An arginine sits on a loop near the end of the target, a thioesterase domain-containing protein from Cytophagia. That loop and a nearby hydrophobic patch form the site for a 79-residue minibinder. Every structure and outcome here is computed rather than measured.

Target sequence: MNKTEHYDFLVKLFHSAPINKTIFVGSDMSLSDGEAKYELTVKEEFFHGGEAMHGAIYFKLLDDAAYFACATEVDDYFLVTKSYQIEFVRPVMGGKLTAKGKLLKADENGFLASSEILNEEGKVVGKGEGIFVKSRKPMPKLKD

Starting binder: SLGKTEEELAQDLYELSMFKQHLTAYVMLRTKDPAIIAAFEAEQDALLAEFKRTGDFDEISDKMEAVFEAFIAEIRRRQ

Predicted structure:
């Protein structure tokens, strides 16, 4: 599968997930070599009882941005998140968020990627690193 | 369940479900026909149900791939 078809597949995969069609509807995913950009506008339903965005929402953005950054470089297997270490930097009470993922390292044992969330002012509100691993079952070879 | 623990079976089913999701996304690249997509998903779900009875990951994943190849071939034939 060529690079353009692979990125189109990954974007379709992102939008096909039930969570992205419901809770996170209206979000955007864009891809380049080893990089992903995930944009989302904050809703009040994302808030915890302290009237700020719940940590689970930070993880959703960070994990998907890192995951899809890795996925741009892999077309013969799908990836699964193994672990993610997160730092919560600033509270979020609204606005548009941009999560940026970057593949850092890839080898036979897995993929290391970083990601960070930027607010509208360009300040980091959350960040971290994740480890992603190839599936046991390879993807079928697709005829071009 | 050929000697597999409940945890191992759950992990296998999870991976097969992820496989279905990816195969379905590839079908969606090749057709917009909702009837074809629904038929594909139904056949994949039947195979996931068969896995729950047999526990045979390799057999079921091979069948899932074979169904996928058949659907892709049929979609090409109609174009």
């Amino acid at each position: 599968m060529n690079k353009t078809e692979h990125y189109d597949f990954l974007v379709k995969l992102f939008h096909s997930a039930p969570i992205n069609k419901t809770i996170f509807v209206g979000s955007d995913m864009s891809l380049s070599d080893g990089e992903a950009k995930y944009e989302l506008t904050v809703k009040e339903e994302f808030f915890h009882g302290g009237e700020a965005m719940h940590g689970a929402i930070y993880f959703k953005l960070l994990d998907d941005a890192a995951y899809f950054a890795c996925a741009t470089e892999v077309d013969d297997y799908f990836l699964v998140t193994k672990s993610y270490q997160i730092e919560f930097v600033r509270p979020v009470m609204g606005g548009k968020l941009t999560a940026k993922g970057k593949l850092l390292k890839a080898d036979e044992n897995g993929f290391l990627a970083s990601s960070e969330i930027l607010n509208e002012e360009g300040k980091v509100v959350g960040k971290g690193e994740g480890i992603f691993v190839k599936s046991r079952k390879p993807m079928p070879k697709l005829k071009d | 369940s050929l000697g597999k623990t409940e945890e191992e079976l759950a992990q296998d089913l999870y991976e097969l479900s992820m496989f279905k999701q990816h195969l379905t996304a590839y079908v969606m690249l090749r057709t917009k026909d909702p009837a074809i997509i629904a038929a594909f998903e139904a056949e994949q779900d039947a195979l996931l149900a068969e896995f729950k009875r047999t526990g045979d990951f390799d057999e079921i994943s091979d069948k899932m791939e074979a169904v996928f190849e058949a659907f892709i071939a049929e979609i090409r034939r109609r174009q």

The arginine is Arg136, and it forms salt bridges with the binder's Asp12 and Glu15. The binder's first helix continues across target Phe78, Leu13 and Phe9, while its third helix follows the loop toward target Lys143. Each variant carries substitutions in the best binder so far, called the parent.

Could you tell me whether Phe19Trp + Leu29Tyr + Phe57Tyr is likely to hurt the interaction?

Result: Yes, it is predicted to hurt badly. In the parent, Phe19 lies between target Phe78 and the loop, Leu29 meets the helix carrying target Phe9, and Phe57 touches target Arg136 and Lys137. All three grow, so crowding is plausible, but the variant has no reliable placement to inspect.

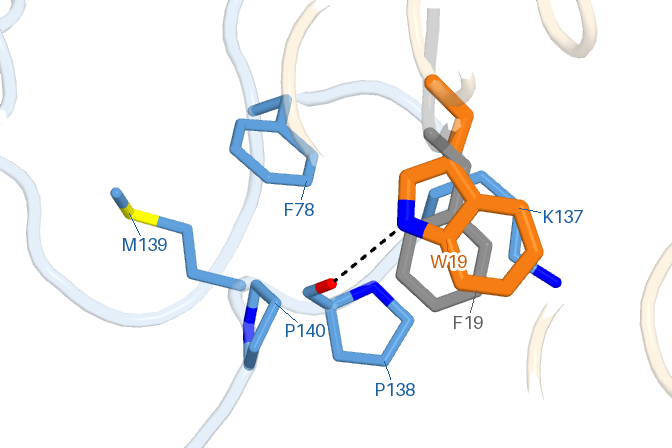
Phe19Trp beside target Phe78 and Lys137 to Pro140, with the old side chain gray, the new one orange and target residues blue. These views use one predicted model apiece and draw its polar contacts as dashes; the discussion ignores those that don't recur across predictions.

Should I expect Tyr26His + Met28Arg + Phe68Tyr to boost binding?

Result: No, expect a decline. The parent's Tyr26 touches target Met1, Phe9, Met139 and Leu142, its Phe68 covers target Pro140 and Leu142, and its Met28 grazes target Lys12. Added polarity may suit this largely greasy surface poorly, though the variant's pose is uncertain.

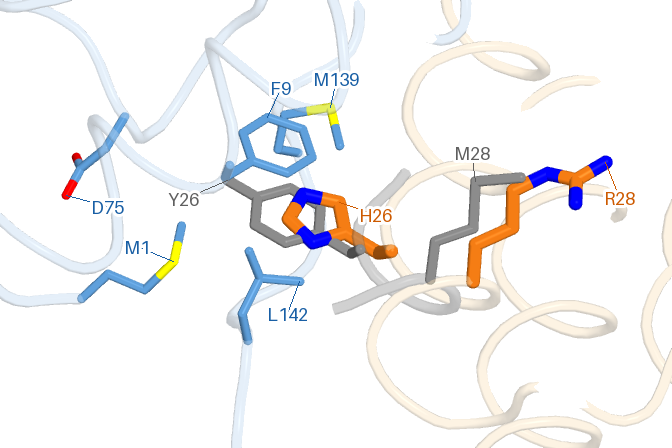
Tyr26His and Met28Arg, with target Met1, Phe9, Met139 and Leu142.

Plainly, does Arg76Lys help or harm binding?

Result: Neither, really, in the prediction. On the binder's third helix, arginine hydrogen-bonds to the backbone of target Lys143, whereas lysine only brushes that residue and Asp144. The bond appears dispensable, and the parent stays.

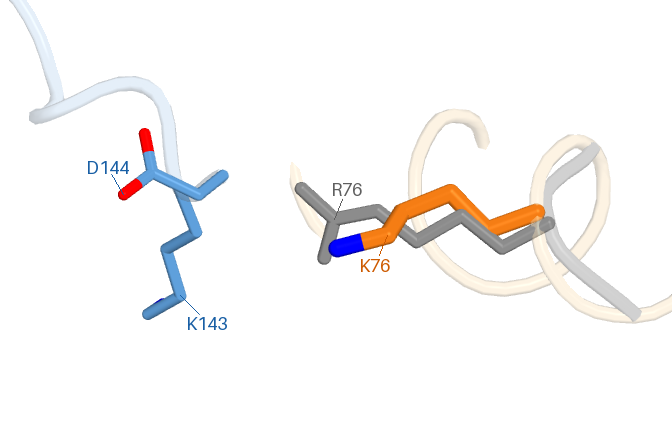
Arg76Lys beside target Lys143 and Asp144.

Does Tyr26Lys impair binding to the target?

Result: No, it improves predicted binding, and this variant becomes the parent. Lysine keeps tyrosine's contacts with target Phe9 and Met139 but releases Met1 and Leu142, and binder Ile72 now meets that leucine. A slimmer, flexible side chain may let the loop settle against the third helix.

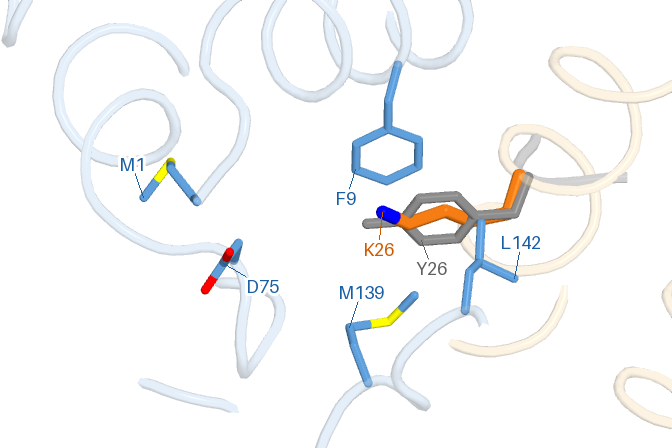
Tyr26Lys among target Met1, Phe9, Met139 and Leu142.

Is Asp12Asn + Phe57Tyr + Phe68Leu affinity-enhancing, affinity-reducing or affinity-neutral?

Result: Strongly affinity-reducing, as modelled. Binder Asn12 offers target Arg136 a hydrogen bond in place of a salt bridge. Binder residue 57 shifts from target Arg136 to Lys137, and binder Leu68 keeps target Leu142 but loses Pro140. The hold on the loop changes, with no single substitution clearly responsible.

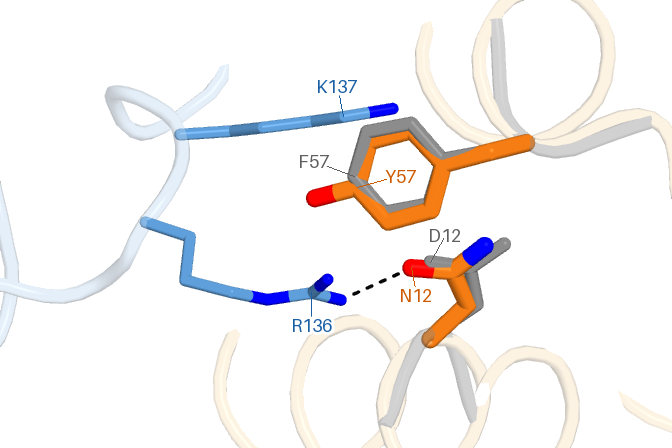
Phe57Tyr and Asp12Asn near target Arg136 and Lys137, with the old binder laid onto the new pose.

Would you say Leu29Tyr alone is likely to hurt the interaction?

Result: Yes, the predicted damage is large. Leucine nestles against target Asp8, Phe9 and Lys12, while tyrosine retains only Lys12. Binder Arg30 also loses its salt bridge to target Glu5, suggesting that the ring fits poorly against this helix.

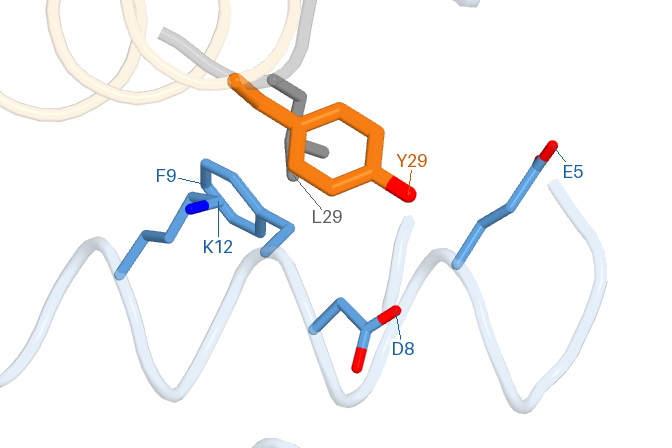
Leu29Tyr beside target Glu5, Asp8, Phe9 and Lys12.

Should I expect stronger binding from Phe19Met + Lys26Tyr + Ser61Ala?

Result: No, expect weaker binding. Of the phenylalanine's partners, binder Met19 keeps only target Met139, and binder Ala61 lets go of target Lys137. The restored tyrosine, already less favored on its own, trades target Met139 for Met1 and Leu142. Binder Glu15 also loses its hydrogen bonds to the loop backbone, which may contribute.

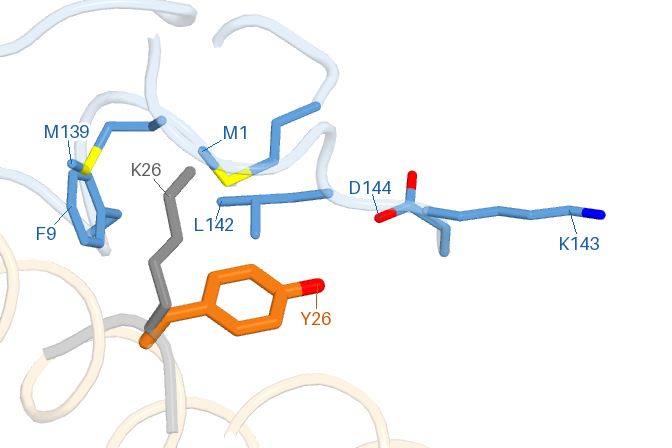
Lys26Tyr with target Met1, Phe9, Met139 and Leu142.

Put simply, does Glu15Gln + His22Ala + Met28Trp help or harm?

Result: It harms predicted binding severely. Glutamine removes a charge paired with target Arg136, alanine removes a ring lying against target Phe9, Leu13, Phe78 and Met139, and tryptophan adds bulk at the edge. No dependable pose emerges, and their effects cannot be separated.

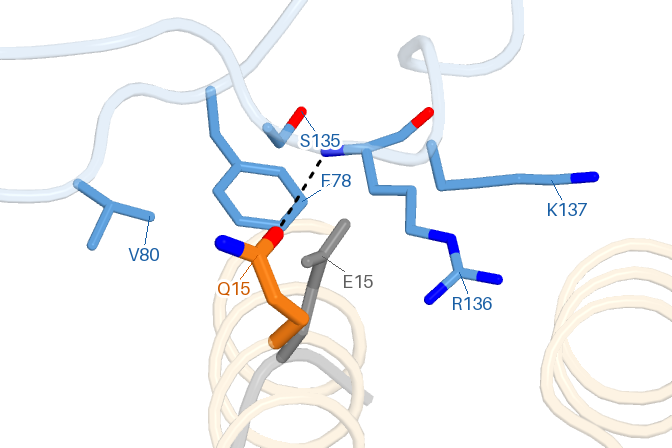
Glu15Gln near target Phe78, Arg136 and Lys137.

Does Phe19Ile impair binding?

Result: Yes, modelled binding is greatly impaired. Phenylalanine spans target Phe78, Lys137, Met139 and Pro140, but isoleucine reaches only Pro140, and binder Glu15 loses its bonds to the loop backbone. Being hydrophobic seems insufficient here without the ring's shape and reach.

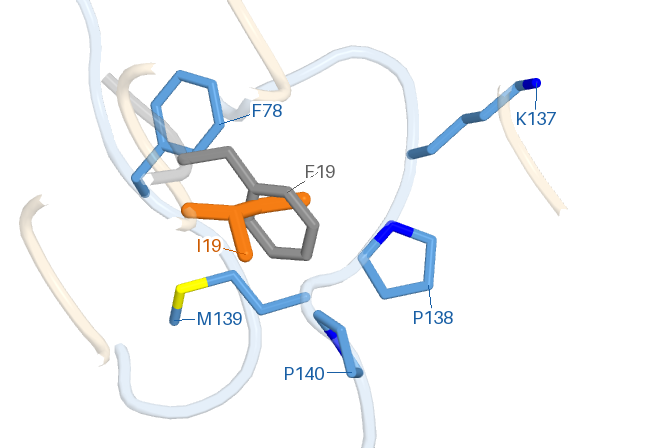
Phe19Ile beside target Phe78, Lys137, Met139 and Pro140.

How would you categorise Leu29Arg: affinity-enhancing, reducing or neutral?

Result: Sharply affinity-reducing, by prediction. Leucine's fit against target Asp8, Phe9 and Lys12 gives way to an unresolved pose. Although the aspartate offers an opposite charge, this spot seems to prefer a compact hydrocarbon.

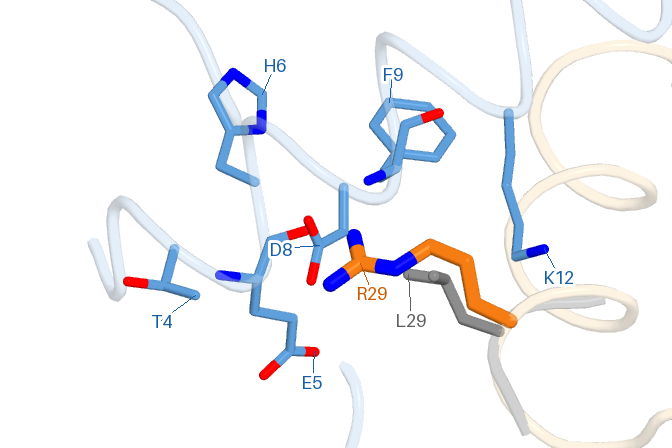
Leu29Arg near target Asp8, Phe9 and Lys12, with the variant laid onto the parent's pose.

Could you say whether His22Leu is likely to hurt the interaction?

Result: Yes, a heavy loss is predicted. Histidine sits amid target Phe9, Leu13, Phe78 and Met139. Leucine looks chemically suited to that company, so shape may be the problem, but there is no trustworthy pose to confirm it.

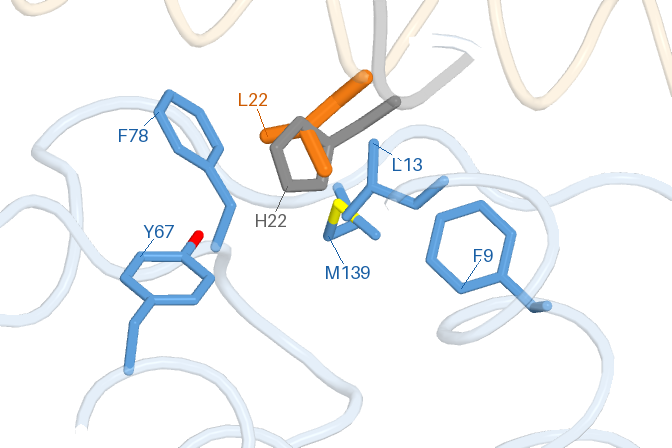
His22Leu among target Phe9, Leu13, Phe78 and Met139.

Should I expect Glu65Val to boost binding?

Result: No, expect little change, so the parent stays. On the binder's third helix, glutamate forms a salt bridge with target Lys137 and touches Pro140, while valine only skims both. The bridge apparently adds little, perhaps because binder Asp62 also pairs with that lysine.

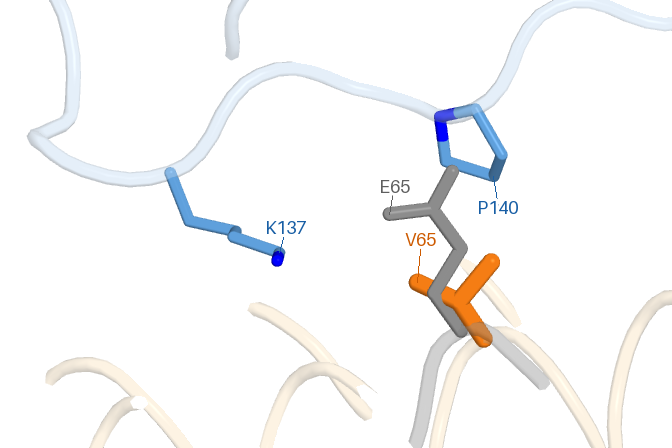
Glu65Val beside target Lys137 and Pro140.

In plain terms, does Glu15Tyr + Ser61Asn + Glu65Tyr help or harm?

Result: It harms computed binding greatly. The parent's glutamates pair with target Arg136 and Lys137, and its serine touches that lysine. Replacing the acids with bulky rings probably suits this basic stretch poorly, although the variant cannot be placed reliably.

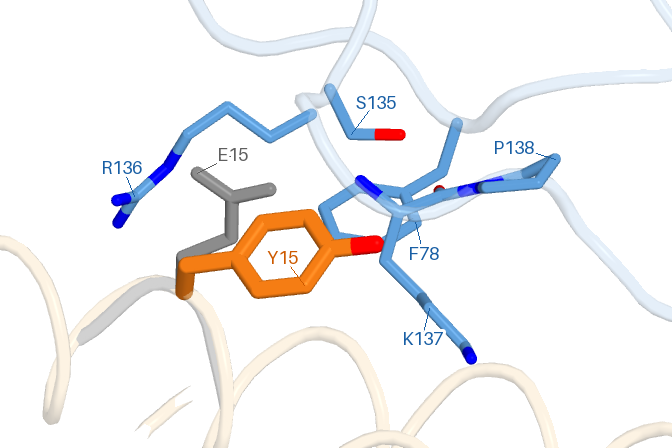
Glu15Tyr near target Phe78, Arg136 and Lys137, with the variant laid onto the parent's pose.

Does Met18Phe impair binding?

Result: No, predicted binding is left intact. The ring keeps methionine's contact with target Phe78 and adds Val80. Binder Gln21 gains hydrogen bonds to target Leu13 and Ser16, while binder Arg76 loses its bond to target Lys143. With no clear net gain, methionine stays.

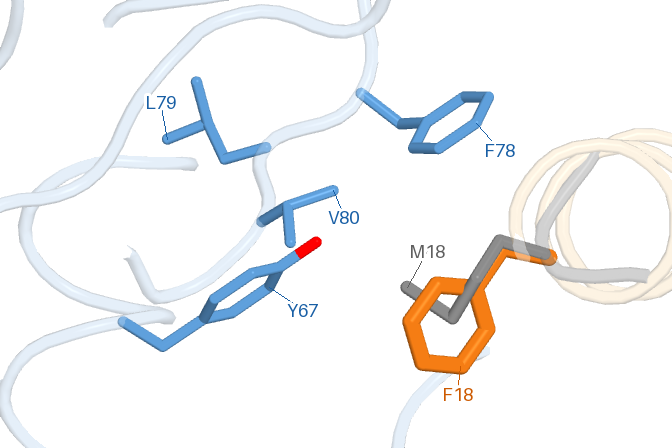
Met18Phe beside target Tyr67, Phe78 and Val80.

Which describes Glu69Tyr: affinity-enhancing, reducing or neutral?

Result: Affinity-enhancing in the model, making this the new parent. Glutamate hardly reaches target Pro140 from the third helix. Tyrosine rests against target Pro140 and Leu142 and hydrogen-bonds to the Lys141 backbone, plausibly making use of both its ring and its hydroxyl.

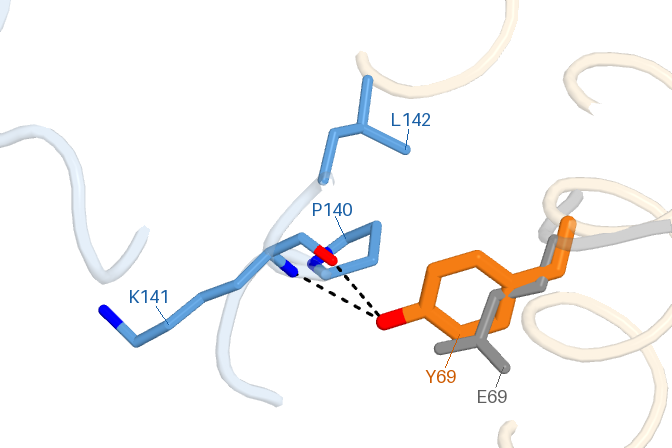
Glu69Tyr beside target Pro140, Lys141 and Leu142.

May I ask whether Lys26Glu is likely to hurt the interaction?

Result: Yes, it is predicted to hurt. Lysine touches target Phe9 and Met139, whereas glutamate keeps only Phe9. Binder Phe19 also parts from target Met139, and binder Arg30 from target Glu5. Either the shorter chain or the reversed charge could be responsible.

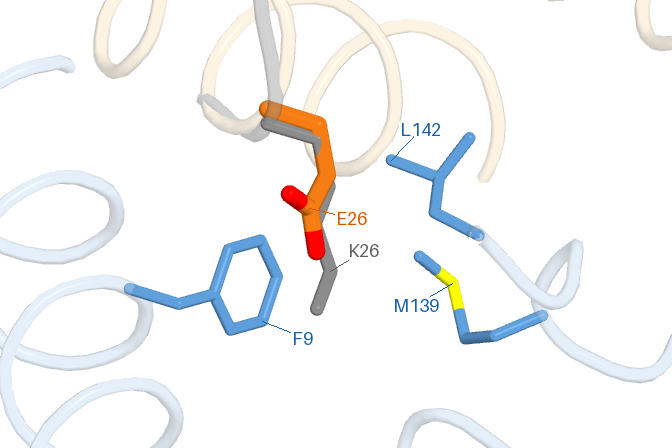
Lys26Glu near target Phe9, Met139 and Leu142.

Should I expect a boost from Tyr14Ala + Phe19Tyr + His22Val?

Result: Yes, a boost is predicted, and all three carry forward. Binder Ala14 gives up target Val80, while binder Tyr19 keeps target Phe78 and Lys137 but releases Met139 and Pro140. Binder Val22 retains all of histidine's hydrophobic partners. Nearby, binder Met18 gains target Leu13 and binder Lys26 gains target Pro140. The helix may sit more snugly, but no substitution can take individual credit.

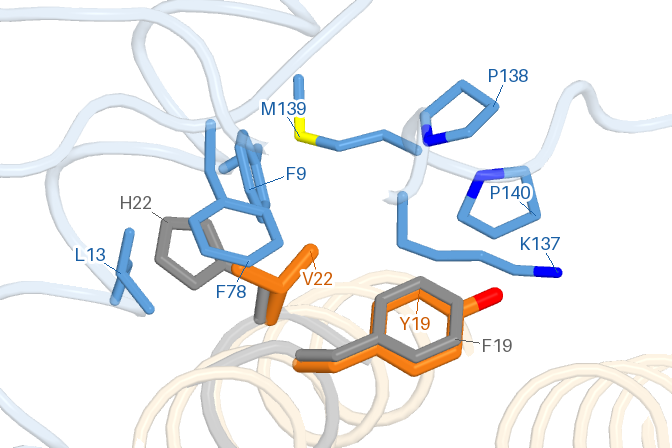
His22Val and Phe19Tyr among target Phe9, Leu13, Phe78, Lys137 and Met139.

Plainly, does Glu15Ala help or harm?

Result: It harms predicted binding badly. Glutamate forms a salt bridge with target Arg136, hydrogen-bonds to the backbone there and at Lys137, and leans on Phe78. Alanine merely grazes that phenylalanine, and binder Tyr69 loses its bond to target Lys141. This suggests that the glutamate anchors the loop.

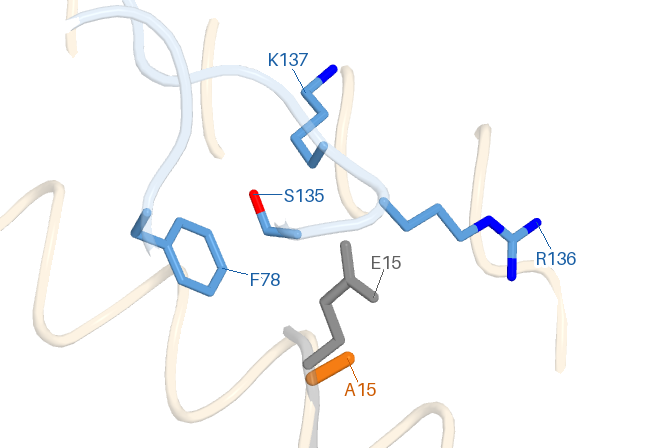
Glu15Ala beside target Phe78, Arg136 and Lys137.

Does Leu29His impair binding?

Result: Yes, computed binding is severely impaired. Histidine loses leucine's contacts with target Asp8 and Phe9 and scarcely reaches Lys12, while binder Val22 slips off target Phe9. A polar ring seems unable to reproduce leucine's fit.

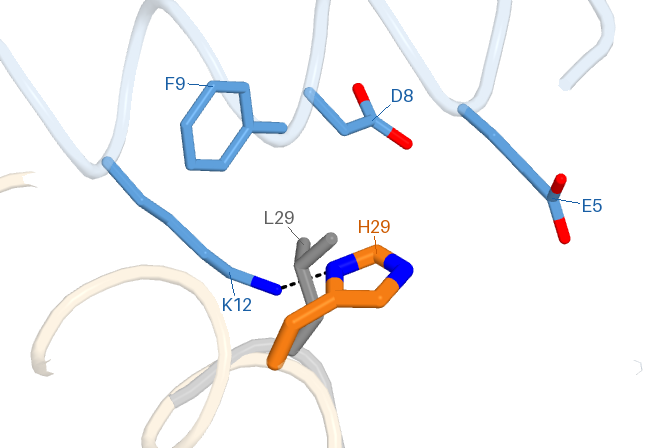
Leu29His beside target Glu5, Asp8, Phe9 and Lys12.

The best design overall carries Tyr14Ala + Phe19Tyr + His22Val + Tyr26Lys + Glu69Tyr. It is predicted to bind far better than the starting binder, with a confidently modelled interface.

Final binder: SLGKTEEELAQDLAELSMYKQVLTAKVMLRTKDPAIIAAFEAEQDALLAEFKRTGDFDEISDKMEAVFYAFIAEIRRRQ

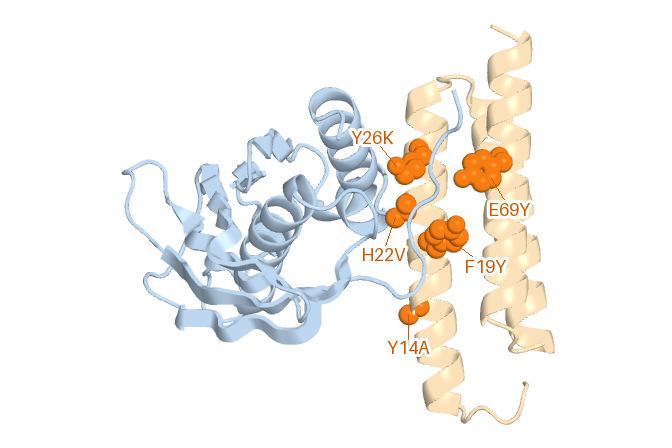
The final complex, with the target pale blue, the binder pale orange and side chains that differ from the start as orange spheres.

The predictions favor a binder that holds the target's loop while covering the adjoining hydrophobic patch. On the binder's first helix, that means glutamate at 15 for target Arg136 and the loop backbone, phenylalanine or tyrosine at 19 against target Phe78, and leucine at 29 against target Asp8, Phe9 and Lys12. Lysine does better than tyrosine or glutamate at binder position 26. Position 22 accepts histidine, or valine alongside binder Ala14 and Tyr19. On the third helix, tyrosine at 69 is favored against target Pro140 and Lys141, while binder positions 65 and 76 appear more forgiving.

The predictions argue against alanine at binder position 15, isoleucine at 19, leucine at 22, and tyrosine, arginine or histidine at 29. Even on its hydrophobic patch, this target appears to need side chains of the appropriate shape as well as the appropriate chemistry.